Side-chain swaps in a minibinder against secondary thiamine-phosphate synthase enzyme

The target is secondary thiamine-phosphate synthase enzyme from the Parcubacteria group, possibly a single domain of it: MHQAIRHEMLKFTTTGRRSVLDLTDDITLLIMKYRMNAGVVHIKATHTTARVVEQENEPMFHEDLFDHLDRLAPPDGDYRHDKIGTLRTVNVCDGECENGWAHIQATYLPSSVTIQVSDGERVKGLWDRVLLFELDHRPRERNVSVTLIGIFDDSETSAESTVDHPAVSKVVIG

The starting minibinder is: SDDIQRLISIVIDDPEIAQKLLSALRESYKLMEEYGFNDEQLEKEFDKQLEKFREIMGDDFEDKKKEFKVIIKRMIDDYRNR

Backbone model:
């Protein structure tokens, strides 16, 4: 067994508002791919209008959650963030839609979660899933950063690559 | 579905092999949906399709056997919820 840090960038295409994607199998396959025995997996949505949560993958609860978020920050509300060129002059990009509600709703959800791995298995309750919540109204490409930190089983091929070469730092450009 | 394609891409680095497996599993899913297979028949048929890839993948096939079972379970769950 050896200590390592592994990093993966996953990409998802959401189908628009109220999309919920279950990433759990993706995370499980990464744990298996690297033969992770123990440690933590940090999962981060690299967006201000999409979020990652460890929660039950149950559609009625998801509708209840989105209804609650809509009461807190209604999509048809009046937001200073949407007053482009008059009130907001910072971080303005071409082709922006008015989505101030989505930024506010996202603030109530985590941007990242950490899961534990023990004896090669994710530590979980019966209903725990890793879910990506889309809060914007348009279909979007979303990036999810996954970092595996811990103890990994040795393999005949991986030992050669990691021992004989300098550590390669990767810059993730978001 | 896009979910199954994404999961296969984690397991299989070669895009041509990944696409061939995806096509084979989709075709089998379609046939099993038409004939109304039960869970045991579904798993057996998916295992049969995976076995065809043993020669193409060589030693990698055995190393990825558990990963393929995760993908198959996802497909069976999708079938149950159709």
């Amino acid at each position: 067994m050896h200590q390592a840090i592994r990093h993966e960038m996953l990409k998802f295409t959401t189908t628009g508002r109220r999309s919920v994607l279950d990433l759990t199998d993706d995370i499980t396959l990464l744990i298996m791919k690297y033969r992770m025995n123990a440690g933590v997996v940090h999962i981060k949505a690299t967006h201000t209008t999409a979020r990652v949560v460890e929660q039950e993958n149950e559609p009625m609860f998801h509708e209840d959650l989105f209804d609650h978020l809509d009461r807190l920050a209604p999509p048809d509300g009046d937001y200073r963030h949407d007053k482009i060129g008059t009130l907001r002059t910072v971080n303005v990009c071409d082709g922006e839609c008015e989505n101030g509600w989505a930024h506010i709703q996202a603030t109530y959800l985590p941007s990242s979660v950490t899961i534990q791995v023990s004896d090669g298995e994710r530590v979980k309750g019966l209903w725990d899933r890793v879910l990506l919540f889309e809060l914007d109204h348009r279909p979007r490409e979303r990036n999810v950063s996954v970092t595996l930190i811990g103890i990994f089983d040795d393999s005949e091929t991986s030992a050669e690559s990691t021992v004989d070469h300098p550590a390669v730092s990767k810059v993730v450009i978001g | 579905s896009d979910d199954i394609q994404r999961l296969i891409s984690i397991v299989i680095d070669d895009p041509e092999i990944a696409q061939k497996l995806l096509s084979a599993l989709r075709e089998s899913y379609k046939l099993m949906e038409e004939y109304g297979f039960n869970d045991e028949q579904l798993e057996k048929e998916f295992d049969k399709q995976l076995e065809k890839f043993r020669e193409i993948m060589g030693d990698d096939f055995e190393d990825k056997k558990k990963e393929f079972k995760v993908i198959i379970k996802r497909m069976i769950d999708d079938y149950r919820n159709r």

All structures and binding effects here are computed estimates, and it would take experiments to confirm them.

The first candidate swaps L to I at position 7 and scores far below the starting design, our initial baseline. L7, in binder helix 1, rests against the target's D25, D26 and L29, whereas the isoleucine version cannot be placed reliably. The two side chains are equally large, so the likely issue is shape: isoleucine branches closer to the backbone.

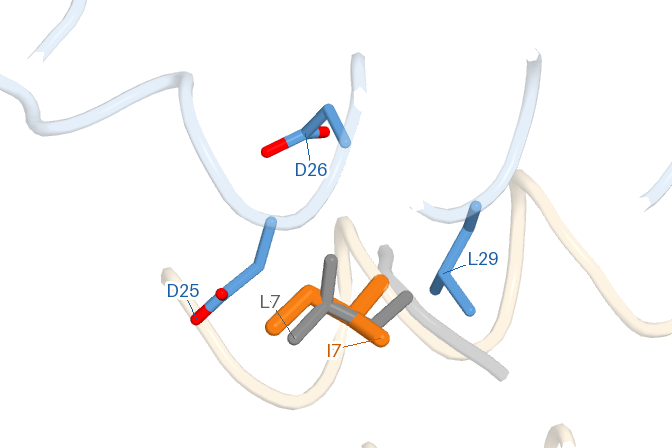
L to I at position 7 is overlaid on the earlier pose, with the old side chain gray, the new one orange and target D25, D26 and L29 blue. Here and below, any dashes link polar atoms that lie close in one sampled model; a bond that most other predictions lack is treated as absent in the text.

Swapping D to E at position 13 is predicted to be harmless, with no gain either. Neither acid holds a contact with the target from this binder loop. Binder R6 loses some packing against target D26, apparently without cost, and the baseline stays.

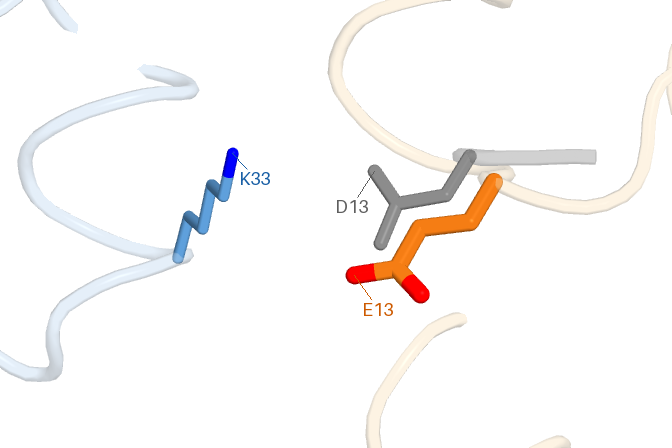
D to E at position 13 is shown with target K33.

R to F at position 6 is predicted to be very harmful. In helix 1, the binder's R6 lies against target F12 and D26 and forms a salt bridge with the latter. Phenylalanine cannot pair with that negative charge, which may be why no dependable binding arrangement emerges.

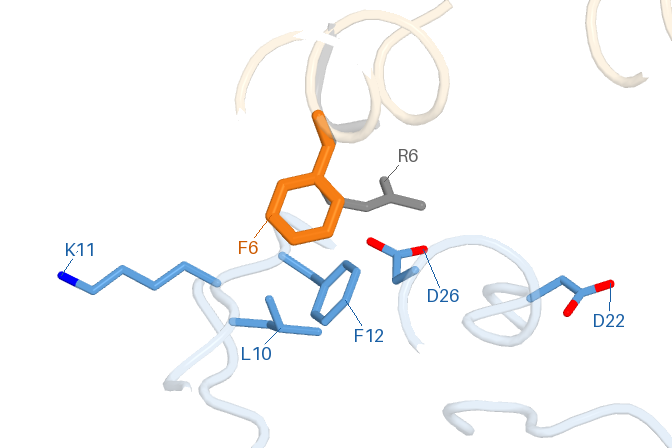
R to F at position 6 is overlaid on the earlier pose near target K11, F12 and D26.

Combining L to F at position 7 with I to V at position 10 scores far below the baseline. Binder I10 normally meets target D26, L29 and L30, next to the L7 site, but this candidate has no trustworthy placement. The ring may crowd one spot while valine underfills the other, though their effects cannot be separated.

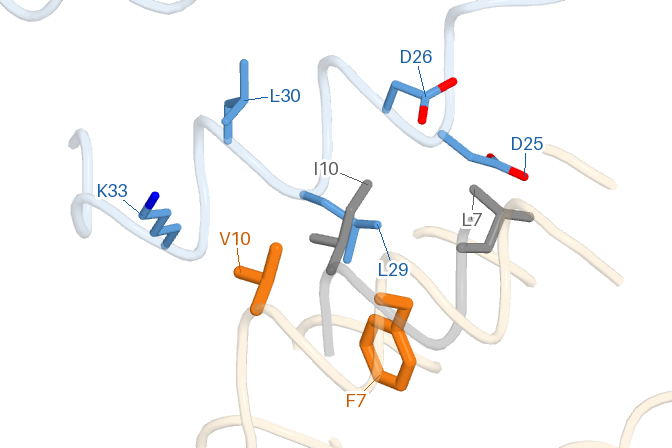
L to F at position 7 and I to V at position 10 appear with target D25, D26, L29, L30 and K33.

With L to Y at position 7, the design scores far below the baseline. Tyrosine still reaches target D25, D26 and L29, but the binder moves. Its I10 picks up target K170, while its R74, in helix 4, loses a salt bridge to target D25 and leaves the vicinity of the like-charged target R129. The bulky ring seems to fit only by displacing the binder, so leucine stays.

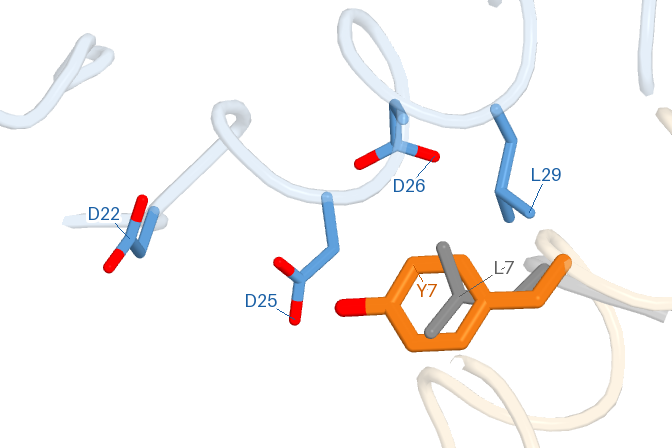
L to Y at position 7 is drawn with target D22, D25, D26 and L29.

D to K at position 13 scores level with the baseline and is not kept. Lysine finds no lasting partner either, suggesting that charge matters little at this loop position.

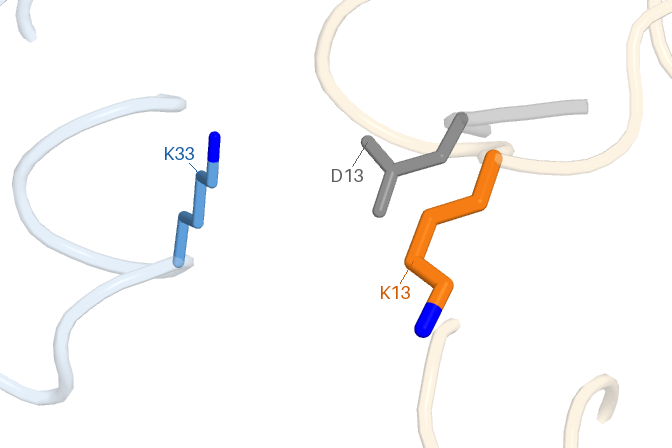
D to K at position 13 appears with target K33.

Together, Y to N at position 35 and D to K at position 63 are predicted to be helpful. Position 35, in binder helix 2, makes no stable target contact before or after. In helix 4, the new K63 grazes target E156 and E160, where D63 had no regular partner. A positive charge plausibly suits those acids, but neither swap is tested alone. Both enter the baseline.

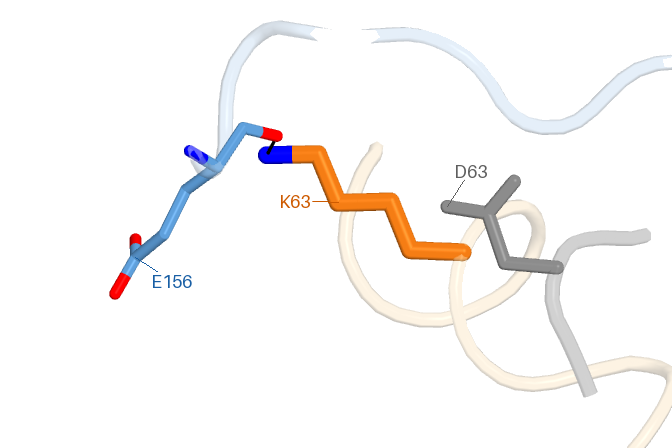
D to K at position 63 is shown with target E156.

K to Q at position 69 scores above this new baseline and is carried forward. Neither side chain engages the target consistently from helix 4. Binder R6 loses its packing against target D26 while keeping the salt bridge, and the contacts do not explain the gain.

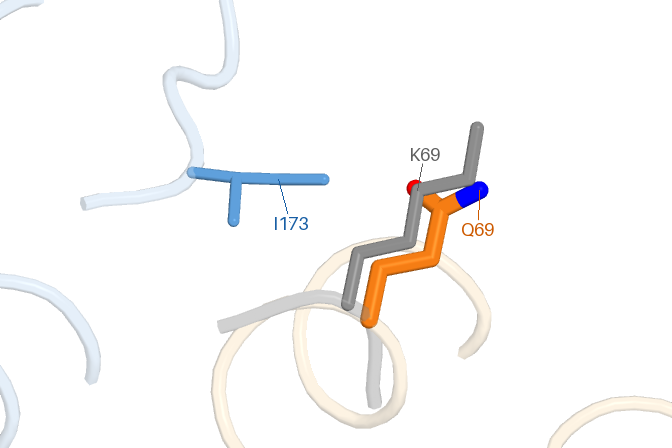
K to Q at position 69 appears with target I173, with the old binder overlaid on the new pose.

The swap of E to P at position 67 is predicted to be helpful and joins the baseline. E67, in binder helix 4, lies against target L29 and M32. Proline keeps only M32, but the neighboring binder K66 now meets that methionine too. A compact, uncharged ring may suit this greasy patch better than an acid does. Proline often disrupts helices, so I would not generalize from this.

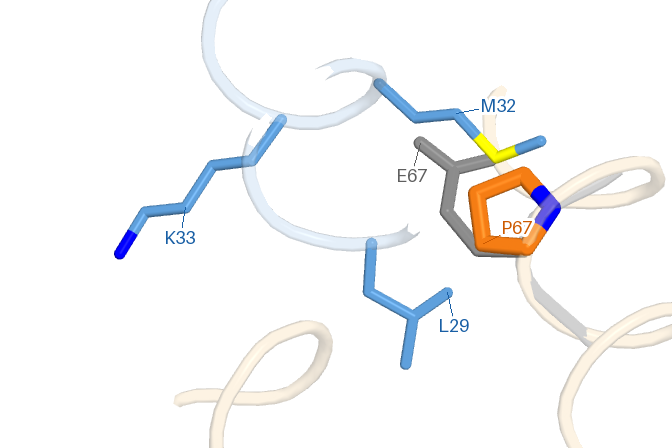
E to P at position 67 is drawn with target L29, M32 and K33.

A candidate with R to K at position 6 and L to H at position 7 scores far below the baseline. The binder repositions, and lysine only brushes target K11, F12 and D26, without arginine's salt bridge. Histidine hydrogen-bonds to target D26 and retains L29, but loses D25. Either swap could be responsible; evidently a conserved charge and a new hydrogen bond are not enough.

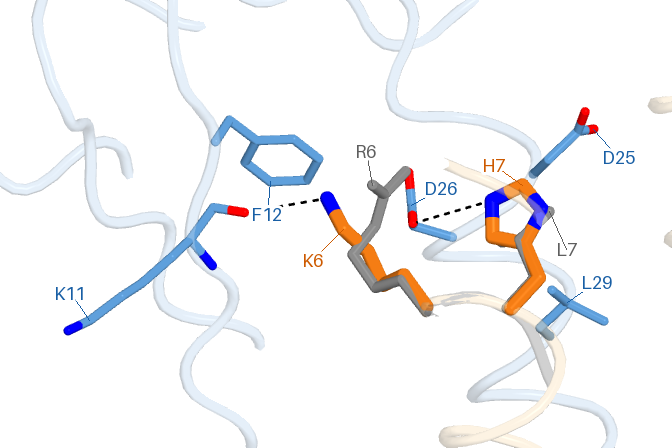
R to K at position 6 and L to H at position 7 appear with target K11, F12, D25, D26 and L29, with the old binder overlaid on the new pose.

S to D at position 23 plus K to R at position 73 is predicted to be harmless. These sites, in binder helices 2 and 4, have no persistent target contacts in either form. With nothing gained, neither swap is kept.

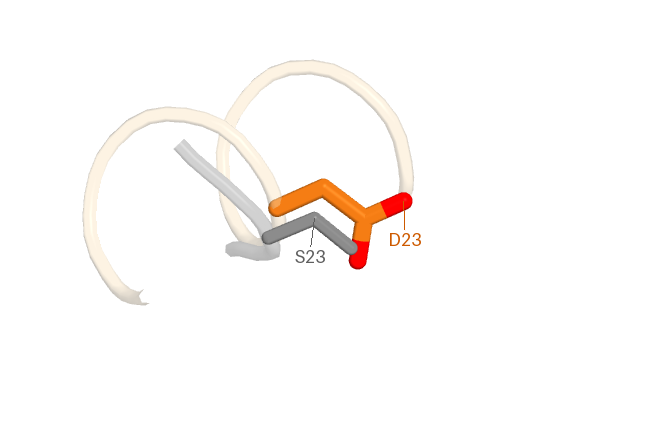
S to D at position 23 has no target residue near enough to draw.

R to L at position 6 is predicted to be strongly harmful. Leucine preserves contact with target F12 but gives up the salt bridge to D26. The binder settles differently, and its K66 comes off target M32. Hydrophobic contact alone appears insufficient at position 6.

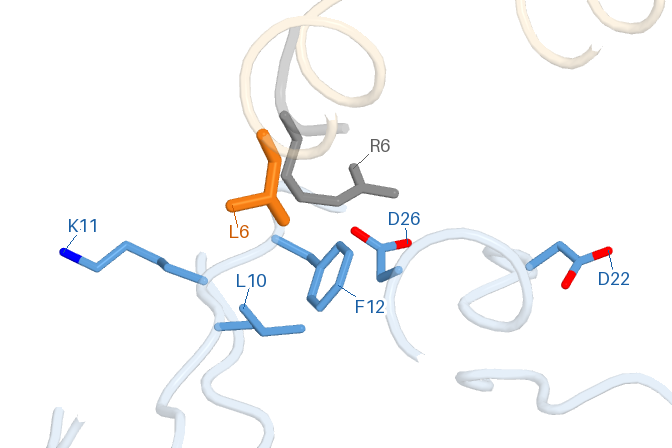
R to L at position 6 is shown with target L10, K11, F12, D22 and D26.

Pairing I to V at position 71 with R to Y at position 74 scores far below the baseline. In the baseline, binder I71 rests on target L29, while binder R74 lies along target D25, forms a salt bridge with it and hydrogen-bonds to the backbone of target D22. The replacements merely skim L29 and D25, respectively. The binder also moves, and its I10 loses target L30. The missing polar contacts are a plausible cause, though the smaller valine may contribute.

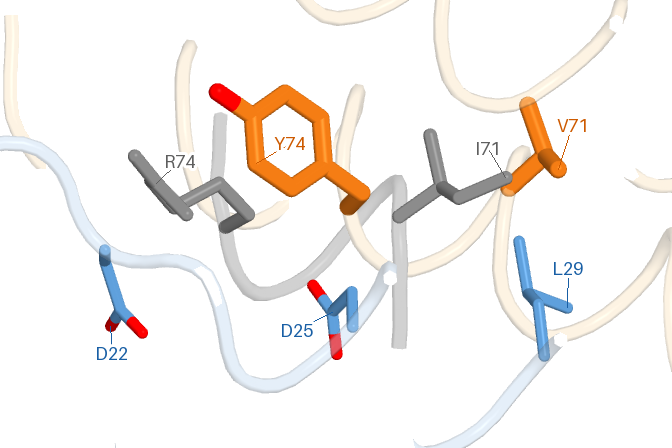
I to V at position 71 and R to Y at position 74 appear with target D22, D25 and L29.

On its own, K to R at position 73 scores about even with the baseline, which keeps its lysine. The charge is unchanged, and neither side chain has a regular partner on the target.

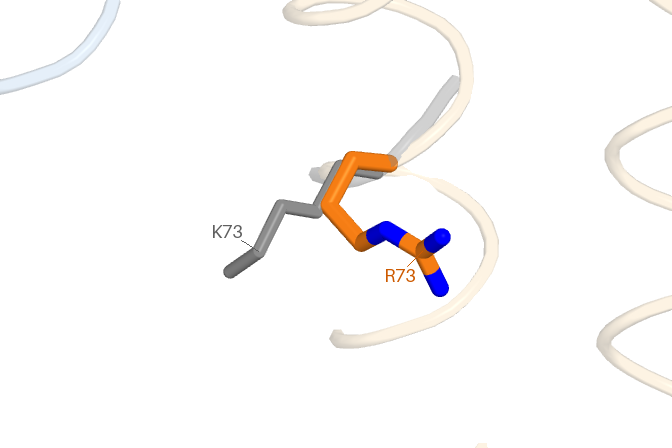
K to R at position 73 is shown with no target residue in drawing range.

Swapping R to E at position 6 puts the design far below the baseline. The binder is displaced, with glutamate making only glancing contact with target K11 and D26 in place of the F12 contact and salt bridge. Repulsion from D26 may add to the damage, but every replacement tried here lacks arginine's guanidinium group.

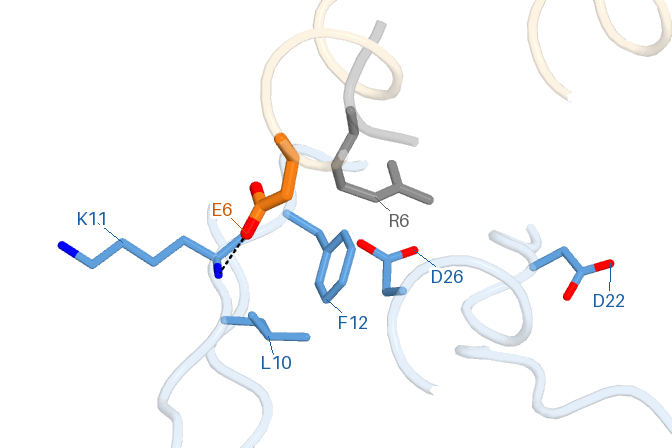
R to E at position 6 is drawn with target L10, K11, F12, D22 and D26.

R to V at position 74 is predicted to be very harmful. Valine still sits against target D25 but offers neither the salt bridge nor the hydrogen bond to the D22 backbone. As the binder moves, its K66 loses target M32 and its V70 loses target D25. This single swap suggests that arginine's polar contacts help hold helix 4 in place.

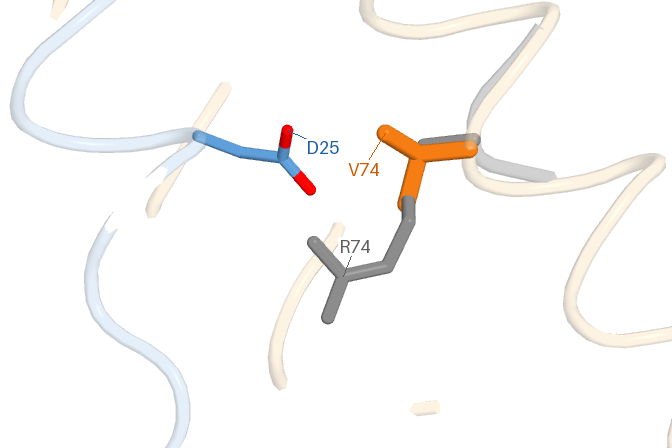
R to V at position 74 appears with target D25, with the old binder overlaid on the new pose.

The best design overall carries Y to N at position 35, D to K at position 63, E to P at position 67 and K to Q at position 69. It scores far above the start, and its interface is predicted with confidence.

Its sequence is: SDDIQRLISIVIDDPEIAQKLLSALRESYKLMEENGFNDEQLEKEFDKQLEKFREIMGDDFEKKKKPFQVIIKRMIDDYRNR

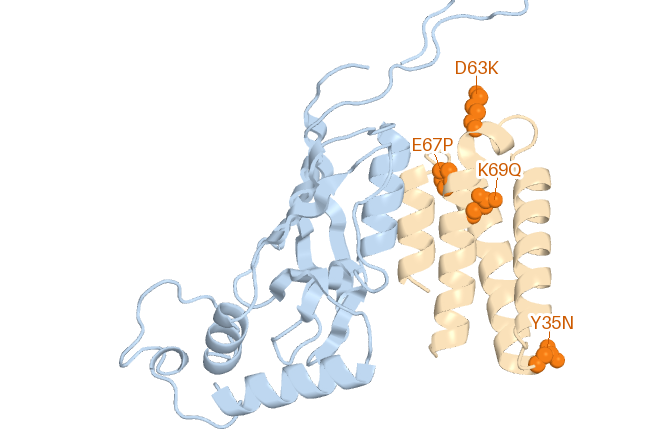
The whole complex shows the target in pale blue and the binder in pale orange, with side chains that differ from the start as orange spheres.

For this target, the predictions favor a hydrophobic core anchored by two arginines. Binder R6 pairs with target D26 and leans on F12, while binder R74 engages target D25 and the backbone of D22. The binder's L7, I10, V11, V70 and I71 gather around target L29, with leucine preferred at position 7, and its K66, P67 and V70 cover target M32.

The predictions also favor Q69 and the combination of N35 with K63, while positions 13, 23 and 73 tolerate the swaps tried. They argue against replacing either arginine, against a beta-branched or aromatic side chain at position 7 and, more tentatively because the evidence comes from paired swaps, against shrinking I10 or I71.